# Substitutions in a minibinder against a BFN domain-containing protein

The target was a BFN domain-containing protein from Micrococcaceae, possibly a single domain of it. Its binding site comprised a strand near the N-terminus, a neighbouring helix with its following loop, and part of the C-terminal region. All structures and outcomes were computed predictions, and none was confirmed by experiment.

Target sequence: MLELEFAGIRIQLPSNQPLLLLKRHEQNLYLPLWIGAPEASAIAMSEQGLTPPRPMTHDLLINLLEALEVSLQRVEIVSVQNAIFTAELVLSNGKRVDSRSSDAIALAVRAQCPILCTEEVMESAGVAIEIESEDEELPEAQMREFREFLDNIDPEDFSA

Starting minibinder, 85 residues: HPFRETVEATVVLGRRDGRPTLFFFVRDVRGREHLFISPLDKEPNDMTEDEYMSAILEGAAAVHRQWPEFIVDVDLNLKGRARLQ

Folding the sequences together gives this model.
Amino acid sequence: MLELEFAGIRIQLPSNQPLLLLKRHEQNLYLPLWIGAPEASAIAMSEQGLTPPRPMTHDLLINLLEALEVSLQRVEIVSVQNAIFTAELVLSNGKRVDSRSSDAIALAVRAQCPILCTEEVMESAGVAIEIESEDEELPEAQMREFREFLDNIDPEDFSA
Amino acid sequence: HPFRETVEATVVLGRRDGRPTLFFFVRDVRGREHLFISPLDKEPNDMTEDEYMSAILEGAAAVHRQWPEFIVDVDLNLKGRARLQ
Repeated sequence: MLELEFAGIRIQLPSNQPLLLLKRHEQNLYLPLWIGAPEASAIAMSEQGLTPPRPMTHDLLINLLEALEVSLQRVEIVSVQNAIFTAELVLSNGKRVDSRSSDAIALAVRAQCPILCTEEVMESAGVAIEIESEDEELPEAQMREFREFLDNIDPEDFSA
Repeated sequence: HPFRETVEATVVLGRRDGRPTLFFFVRDVRGREHLFISPLDKEPNDMTEDEYMSAILEGAAAVHRQWPEFIVDVDLNLKGRARLQ
């Protein structure tokens, strides 16, 4: 089993197709997963610490596990066939539950549990992404400039 | 080679004048940086998943209207959300 970290979600226009990225720790090796907009939104809200007024399906599933005194220990992406990924939820009671990979990731993000895949999945669907230079630093520089911009905003500059 | 060039954007959820706001940090194909500001109509914690995604897509569509001949690749910045705070 290979451990993956959640690397983000991208959306490409005009198609509006969400792409979830999982990454091998300290490597330029990624597992890309095409997901639906509902799954992408569920993951995005959870990662931003947002709690909708009613429990969403993935929140309800976590609450149900807690009520049964069972925890989600980890998620494993166990196969890929014709671009369809299969995952398993590994529970504290020793049971394994079959799941779509998008649902499994949404649950893992909420439970803050490890996400893993088989070596076969990574070999079949993994993508090496080369970072040519200091591109990784540019997002941080943009974030610094944005924070400085916010710190220097005069509220009267935005009176409309 | 139709439309291989991509406009890259990063979305950050924050606040402006007390109002919840999506900020789109955009790098155009020449490497120039732009900032698009898309205020939200209500608190993010009060939004459904469909409302939240719609707000992101509306802001992203505004970016795409500026560069309609290009693909707009929007990073939701989920890994680094705490980096802005």

Each round made one substitution in the running best, initially the starting design. Substitutions always refer to the binder.

## The strand pairing and the binder helix

Round 1 introduced L76Q, and predicted affinity fell sharply. Binder L76, in the loop after the fourth strand, formed a backbone hydrogen bond with target I9 and packed against target I9 and I11. The variant could not be placed with confidence, plausibly because a polar amide is a poor partner for two isoleucines.

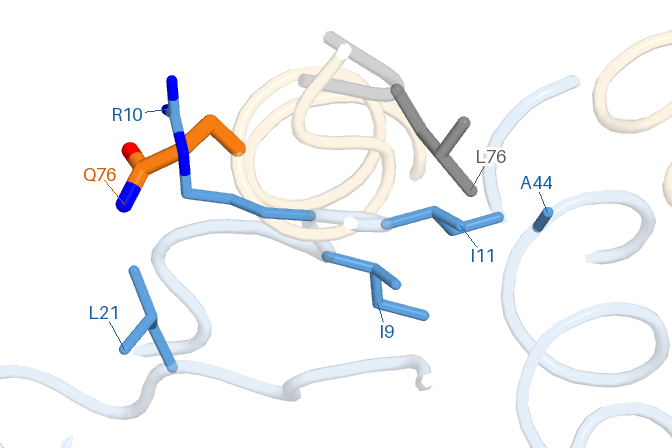
L76Q overlaid on the earlier pose, with the old side chain gray, the new one orange and target I9, R10, I11, L21 and A44 blue. Each close-up shows one of several predicted models, with close polar atoms joined by dashes; the discussion ignores those that don't recur across predictions.

In round 2, K79V was inferior by the score. This loop lysine only grazed target F6 and A7, yet valine left the binding mode uncertain. Such light contacts did not readily explain the loss.

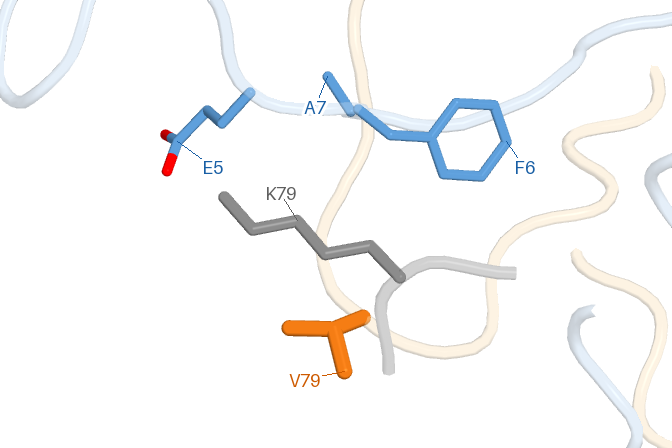
K79V overlaid on the earlier pose, with target E5, F6 and A7.

Round 3 tested L76P, which was far inferior by the score. No reliable pose emerged. Proline lacks an amide hydrogen and restricts the backbone, so it may have disrupted both the pairing with target I9 and the leucine's packing.

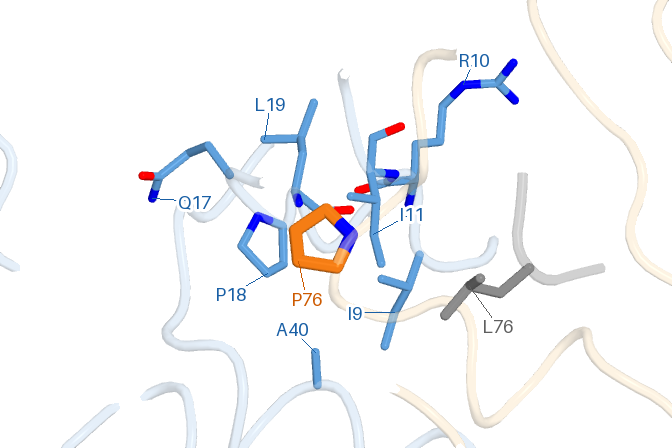
L76P on the earlier pose, among target residues including I9, R10 and I11.

With H64M in round 4, predicted affinity fell. The histidine, in the binder helix, lay against target L13 and P14, whereas the methionine variant had no dependable placement. A flexible chain perhaps fitted less well than the compact, polar ring.

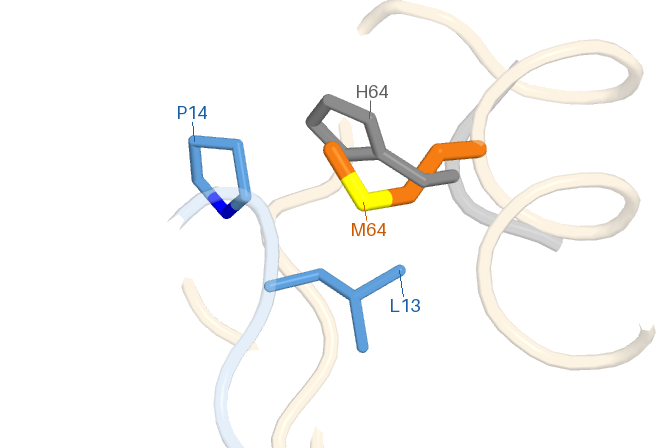
H64M on the earlier pose, beside target L13 and P14.

L57N, in round 5, brought a steep fall in predicted affinity. Binder L57 reached from the helix to target I11 and N16. Asparagine gave no trustworthy complex, consistent with a need for nonpolar cover over the isoleucine.

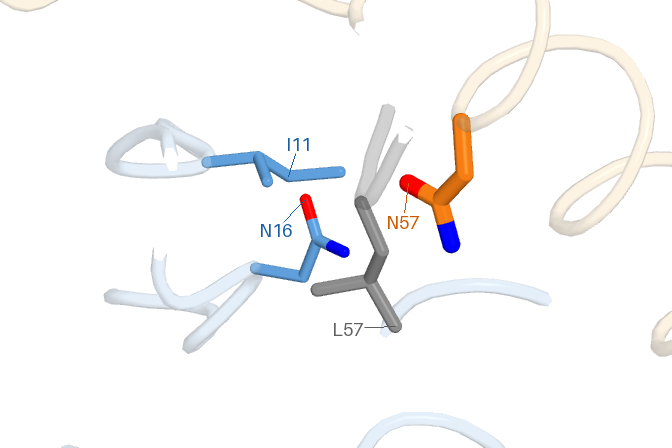
L57N with target I11 and N16.

Round 6 made L76F, which was inferior by the score, though less so than glutamine or proline. The pose was again uncertain. Phenylalanine preserved hydrophobicity, but its ring was probably a poorer fit than leucine against target I9 and I11.

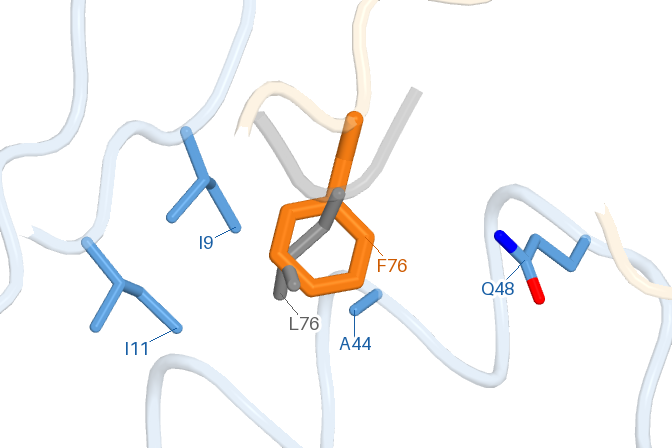
L76F with target I9, I11, A44 and Q48.

## Loops at the rim

R81L, in round 7, left predicted affinity about level and was not retained. The loop arginine had hydrogen-bonded to the backbone of target E47 and rested on target Q48. Leucine made no persistent contact, and binder L84 lost its packing on target R147, suggesting that these interactions contributed little.

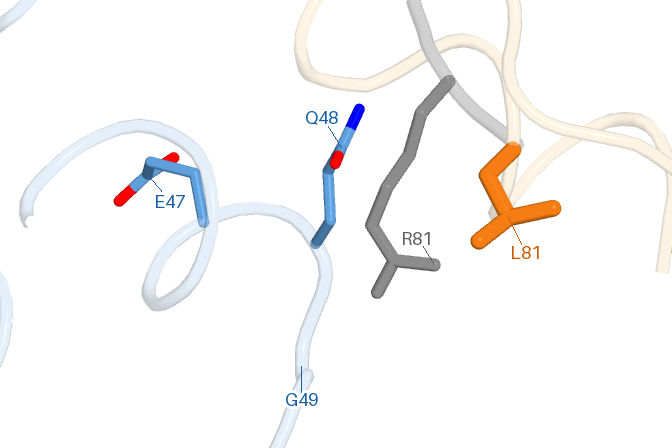
R81L with target E47, Q48 and G49.

Round 8 introduced M47W, and predicted affinity fell. The loop methionine had only brushed target M45, P52 and P53. With tryptophan the binder could not be positioned reliably, possibly because the indole was too bulky for this edge.

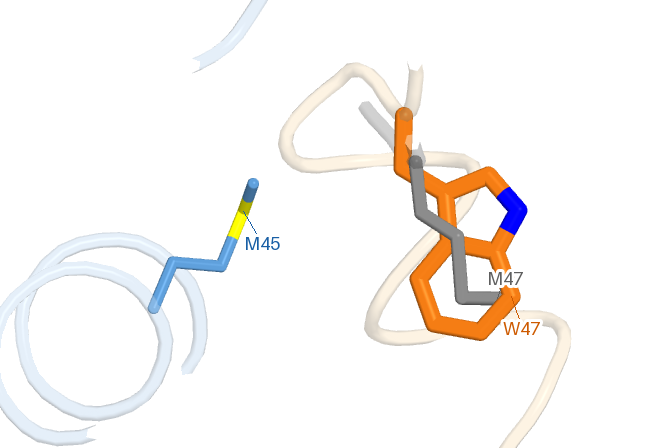
M47W beside target M45.

F70K, in round 9, was superior by the score and became the running best. The loop phenylalanine had no consistent target contact, and lysine scarcely reached target L13, while binder L84 lost contact with target M143 and R147. These changes did not explain the gain, although a charged residue may have suited a position outside the packed interface.

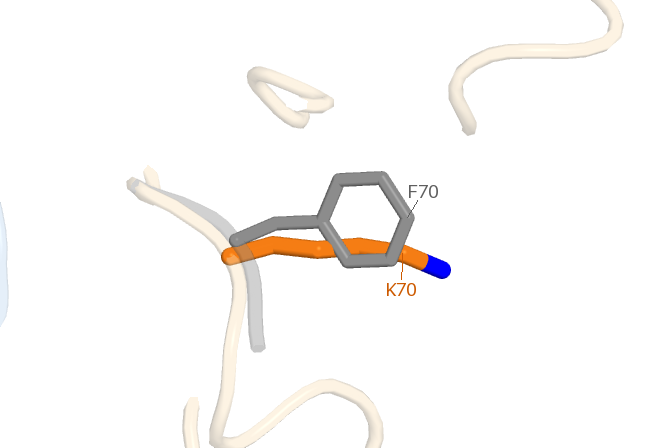
F70K, with no target residue close enough to be drawn.

Round 10 added A82L, which was about equal by the score and was not carried forward. Whereas the loop alanine had just touched target M143, leucine packed on target M143 and F146, and binder F25 gained contact with target L138. Extra packing on the C-terminal region apparently offered little.

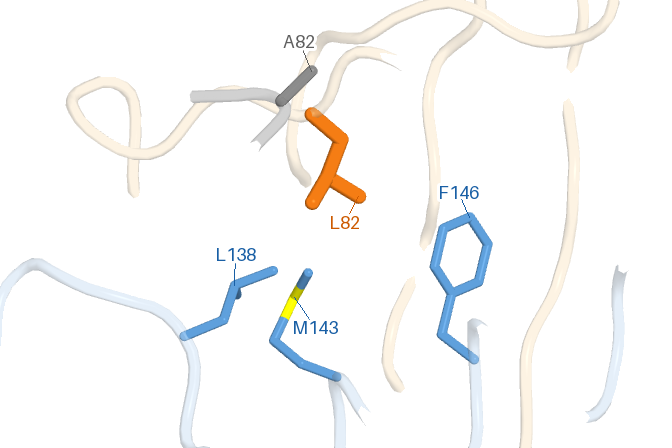
A82L with target L138, M143 and F146.

## The helix face and adjacent loops

In round 11, H64F proved far inferior by the score. Histidine's packing on target L13 and P14 gave way to an unresolved binding mode. Since methionine was also inferior, histidine's polarity or particular shape seemed to matter more than hydrophobicity.

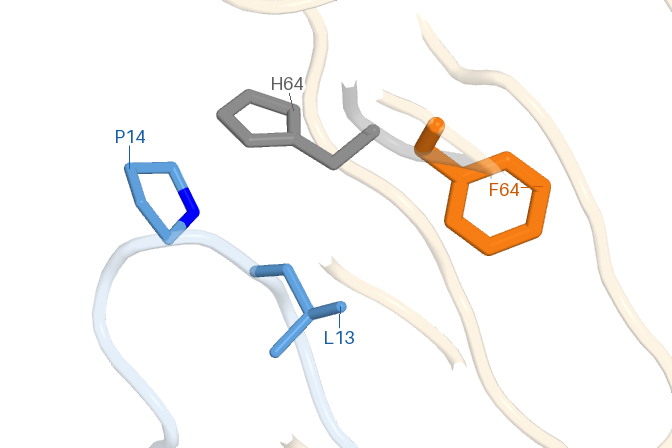
H64F with target L13 and P14.

Round 12 tested L57K, and predicted affinity fell heavily. No convincing pose replaced the one in which leucine met target I11 and N16. Burying a charge against isoleucine would be costly, and together with asparagine this pointed to a hydrophobic requirement.

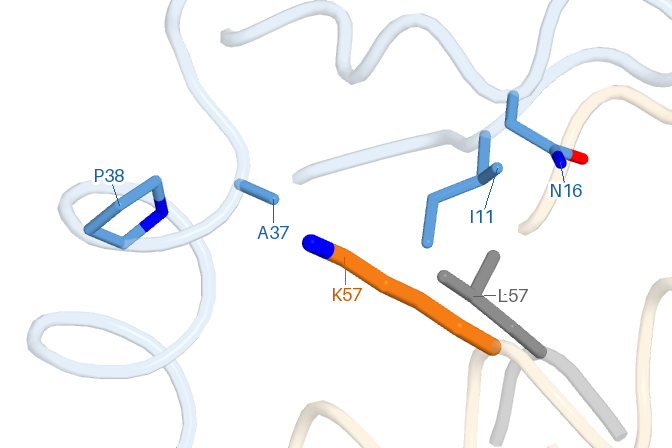
L57K overlaid on the earlier pose, with target I11, N16, A37 and P38.

N45L, in round 13, was inferior by the score. The loop asparagine had packed on target L50 and hydrogen-bonded to the backbone of target T51, whereas leucine only skimmed target L50, T51, P53 and F158. The pose shifted: binder L13 and R15 met target F158, binder R15 hydrogen-bonded to the backbone of target D157, and binder F23 left target F146. The new C-terminal contacts seemingly did not compensate for those of the asparagine.

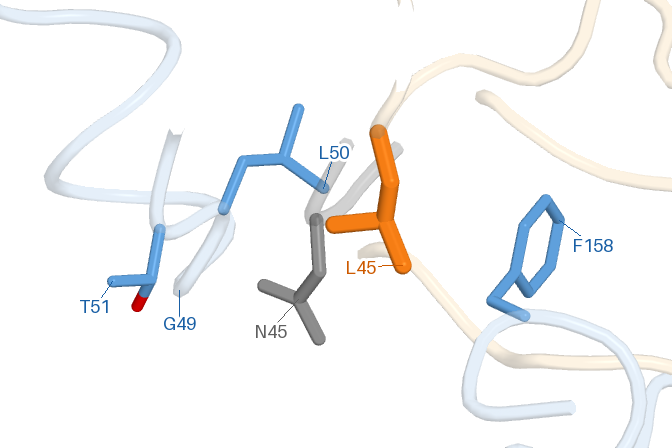
N45L with target G49, L50, T51 and F158.

With L76E in round 14, predicted affinity fell by a wide margin. The complex could not be modelled confidently. Glutamate would put a charge where leucine had met target I9 and I11, presumably a mismatch like that of glutamine.

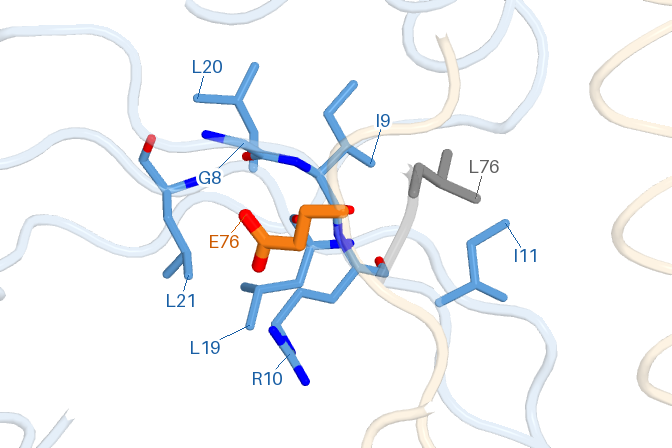
L76E on the earlier pose, among target residues including G8, I9, R10 and I11.

Round 15 introduced A62E, and predicted affinity rose, so it joined F70K in the running best. This helix alanine had marginal contact with target A160, and glutamate held no lasting contact. The binder shifted, and its L35 parted from target F149. No new interaction accounted for the rise, which may have reflected a more polar surface or the altered pose.

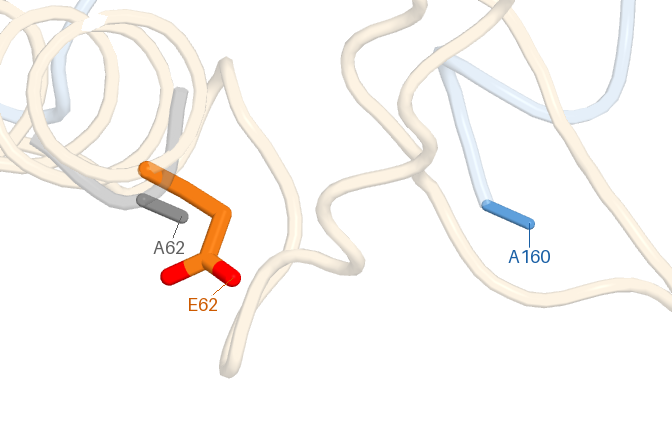
A62E with target A160.

## The binder sheet and the helix edge

In round 16, D75L was far inferior by the score. The aspartate, on the fourth strand, had packed against target R10 and formed a salt bridge with it. Leucine left the placement in doubt, most likely because it could not pair with the arginine's positive charge.

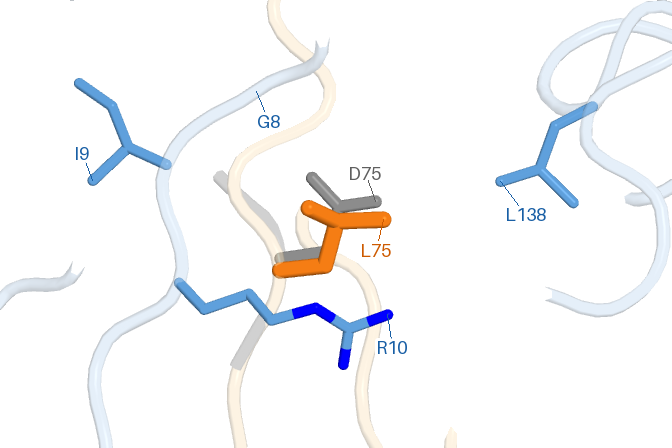
D75L with target G8, I9, R10 and L138.

Y52F followed in round 17, and predicted affinity fell. In the running best, this helix tyrosine packed on target M45 and L50 and hydrogen-bonded to target Q48. Phenylalanine kept the packing in a shifted pose but lost the bond, which suggested a role for the hydroxyl.

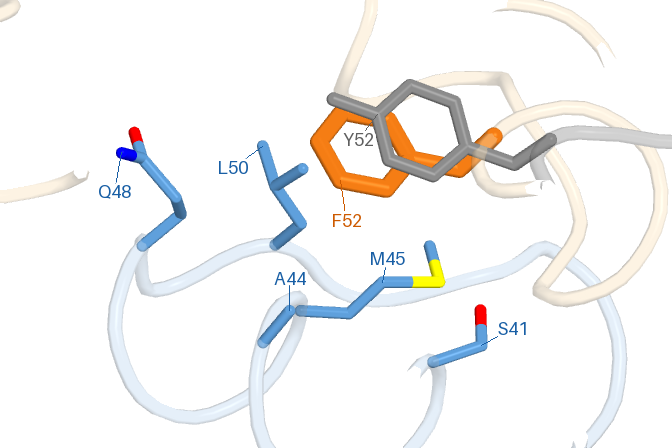
Y52F with target S41, A44, M45, Q48 and L50.

Round 18 made F23E, which was far superior by the score and was retained. The phenylalanine, on the second strand, had rested against target F149. Glutamate had no stable target contact, and the pose moved. The contacts alone did not explain the gain, though removing a hydrophobic attachment to the C-terminal region may have let the binder settle better on the rest of the site.

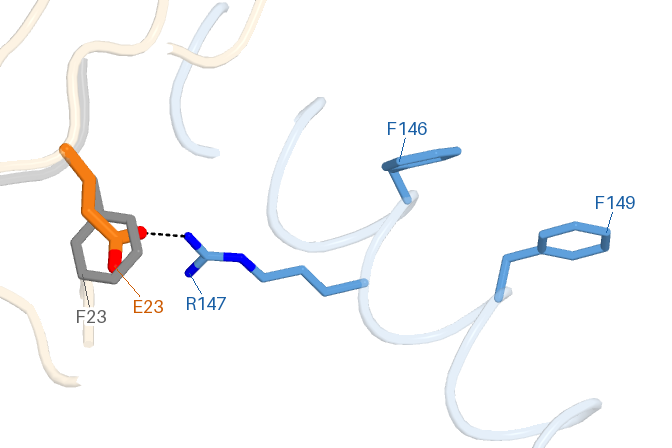
F23E with target F146, R147 and F149.

## The interface as a whole

The best design overall carried F23E, A62E and F70K. It was far superior to the start by the score, and its interface was predicted with confidence.

Final sequence: HPFRETVEATVVLGRRDGRPTLEFFVRDVRGREHLFISPLDKEPNDMTEDEYMSAILEGAAEVHRQWPEKIVDVDLNLKGRARLQ

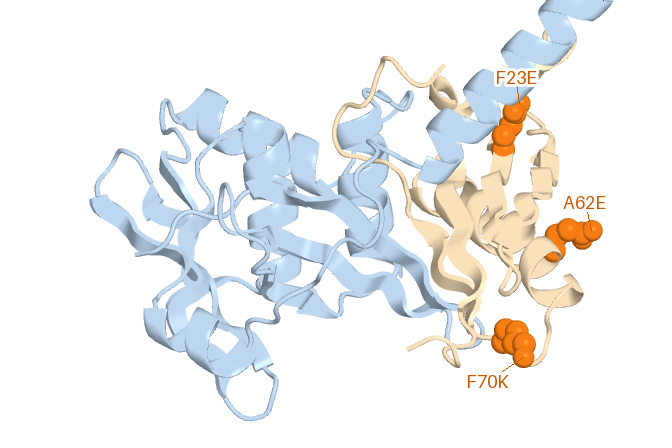
The final complex, with the target pale blue, the binder pale orange and the side chains changed by F23E, A62E and F70K as orange spheres.

The predictions favored a binder that paired with the target's N-terminal strand, through backbone hydrogen bonds from binder V72, V74 and L76 to target L13, I11 and I9, respectively. Binder D73 and D75 formed salt bridges with target R10, and the substitution at binder position 75 supported keeping an acid there. At binder position 76, leucine was preferred to polar, charged, aromatic and proline replacements.

On the binder helix, the predictions favored an aliphatic L57 against target I11, histidine at position 64 against target L13 and P14, and tyrosine at position 52 against target M45 and L50. In the preceding loop they favored N45, whose amide could bond to the backbone of target T51. Binder E49, M53 and L78 also packed on the target helix, but were not varied.

Changes to avoid, by these predictions, were polar side chains at binder positions 57 and 76, hydrophobic replacements for binder N45, H64, D75 and K79, and tryptophan at binder position 47. Added packing on the target's C-terminal region brought no predicted benefit. Charged residues were instead favored at binder positions 23, 62 and 70, where they made little or no contact with the target.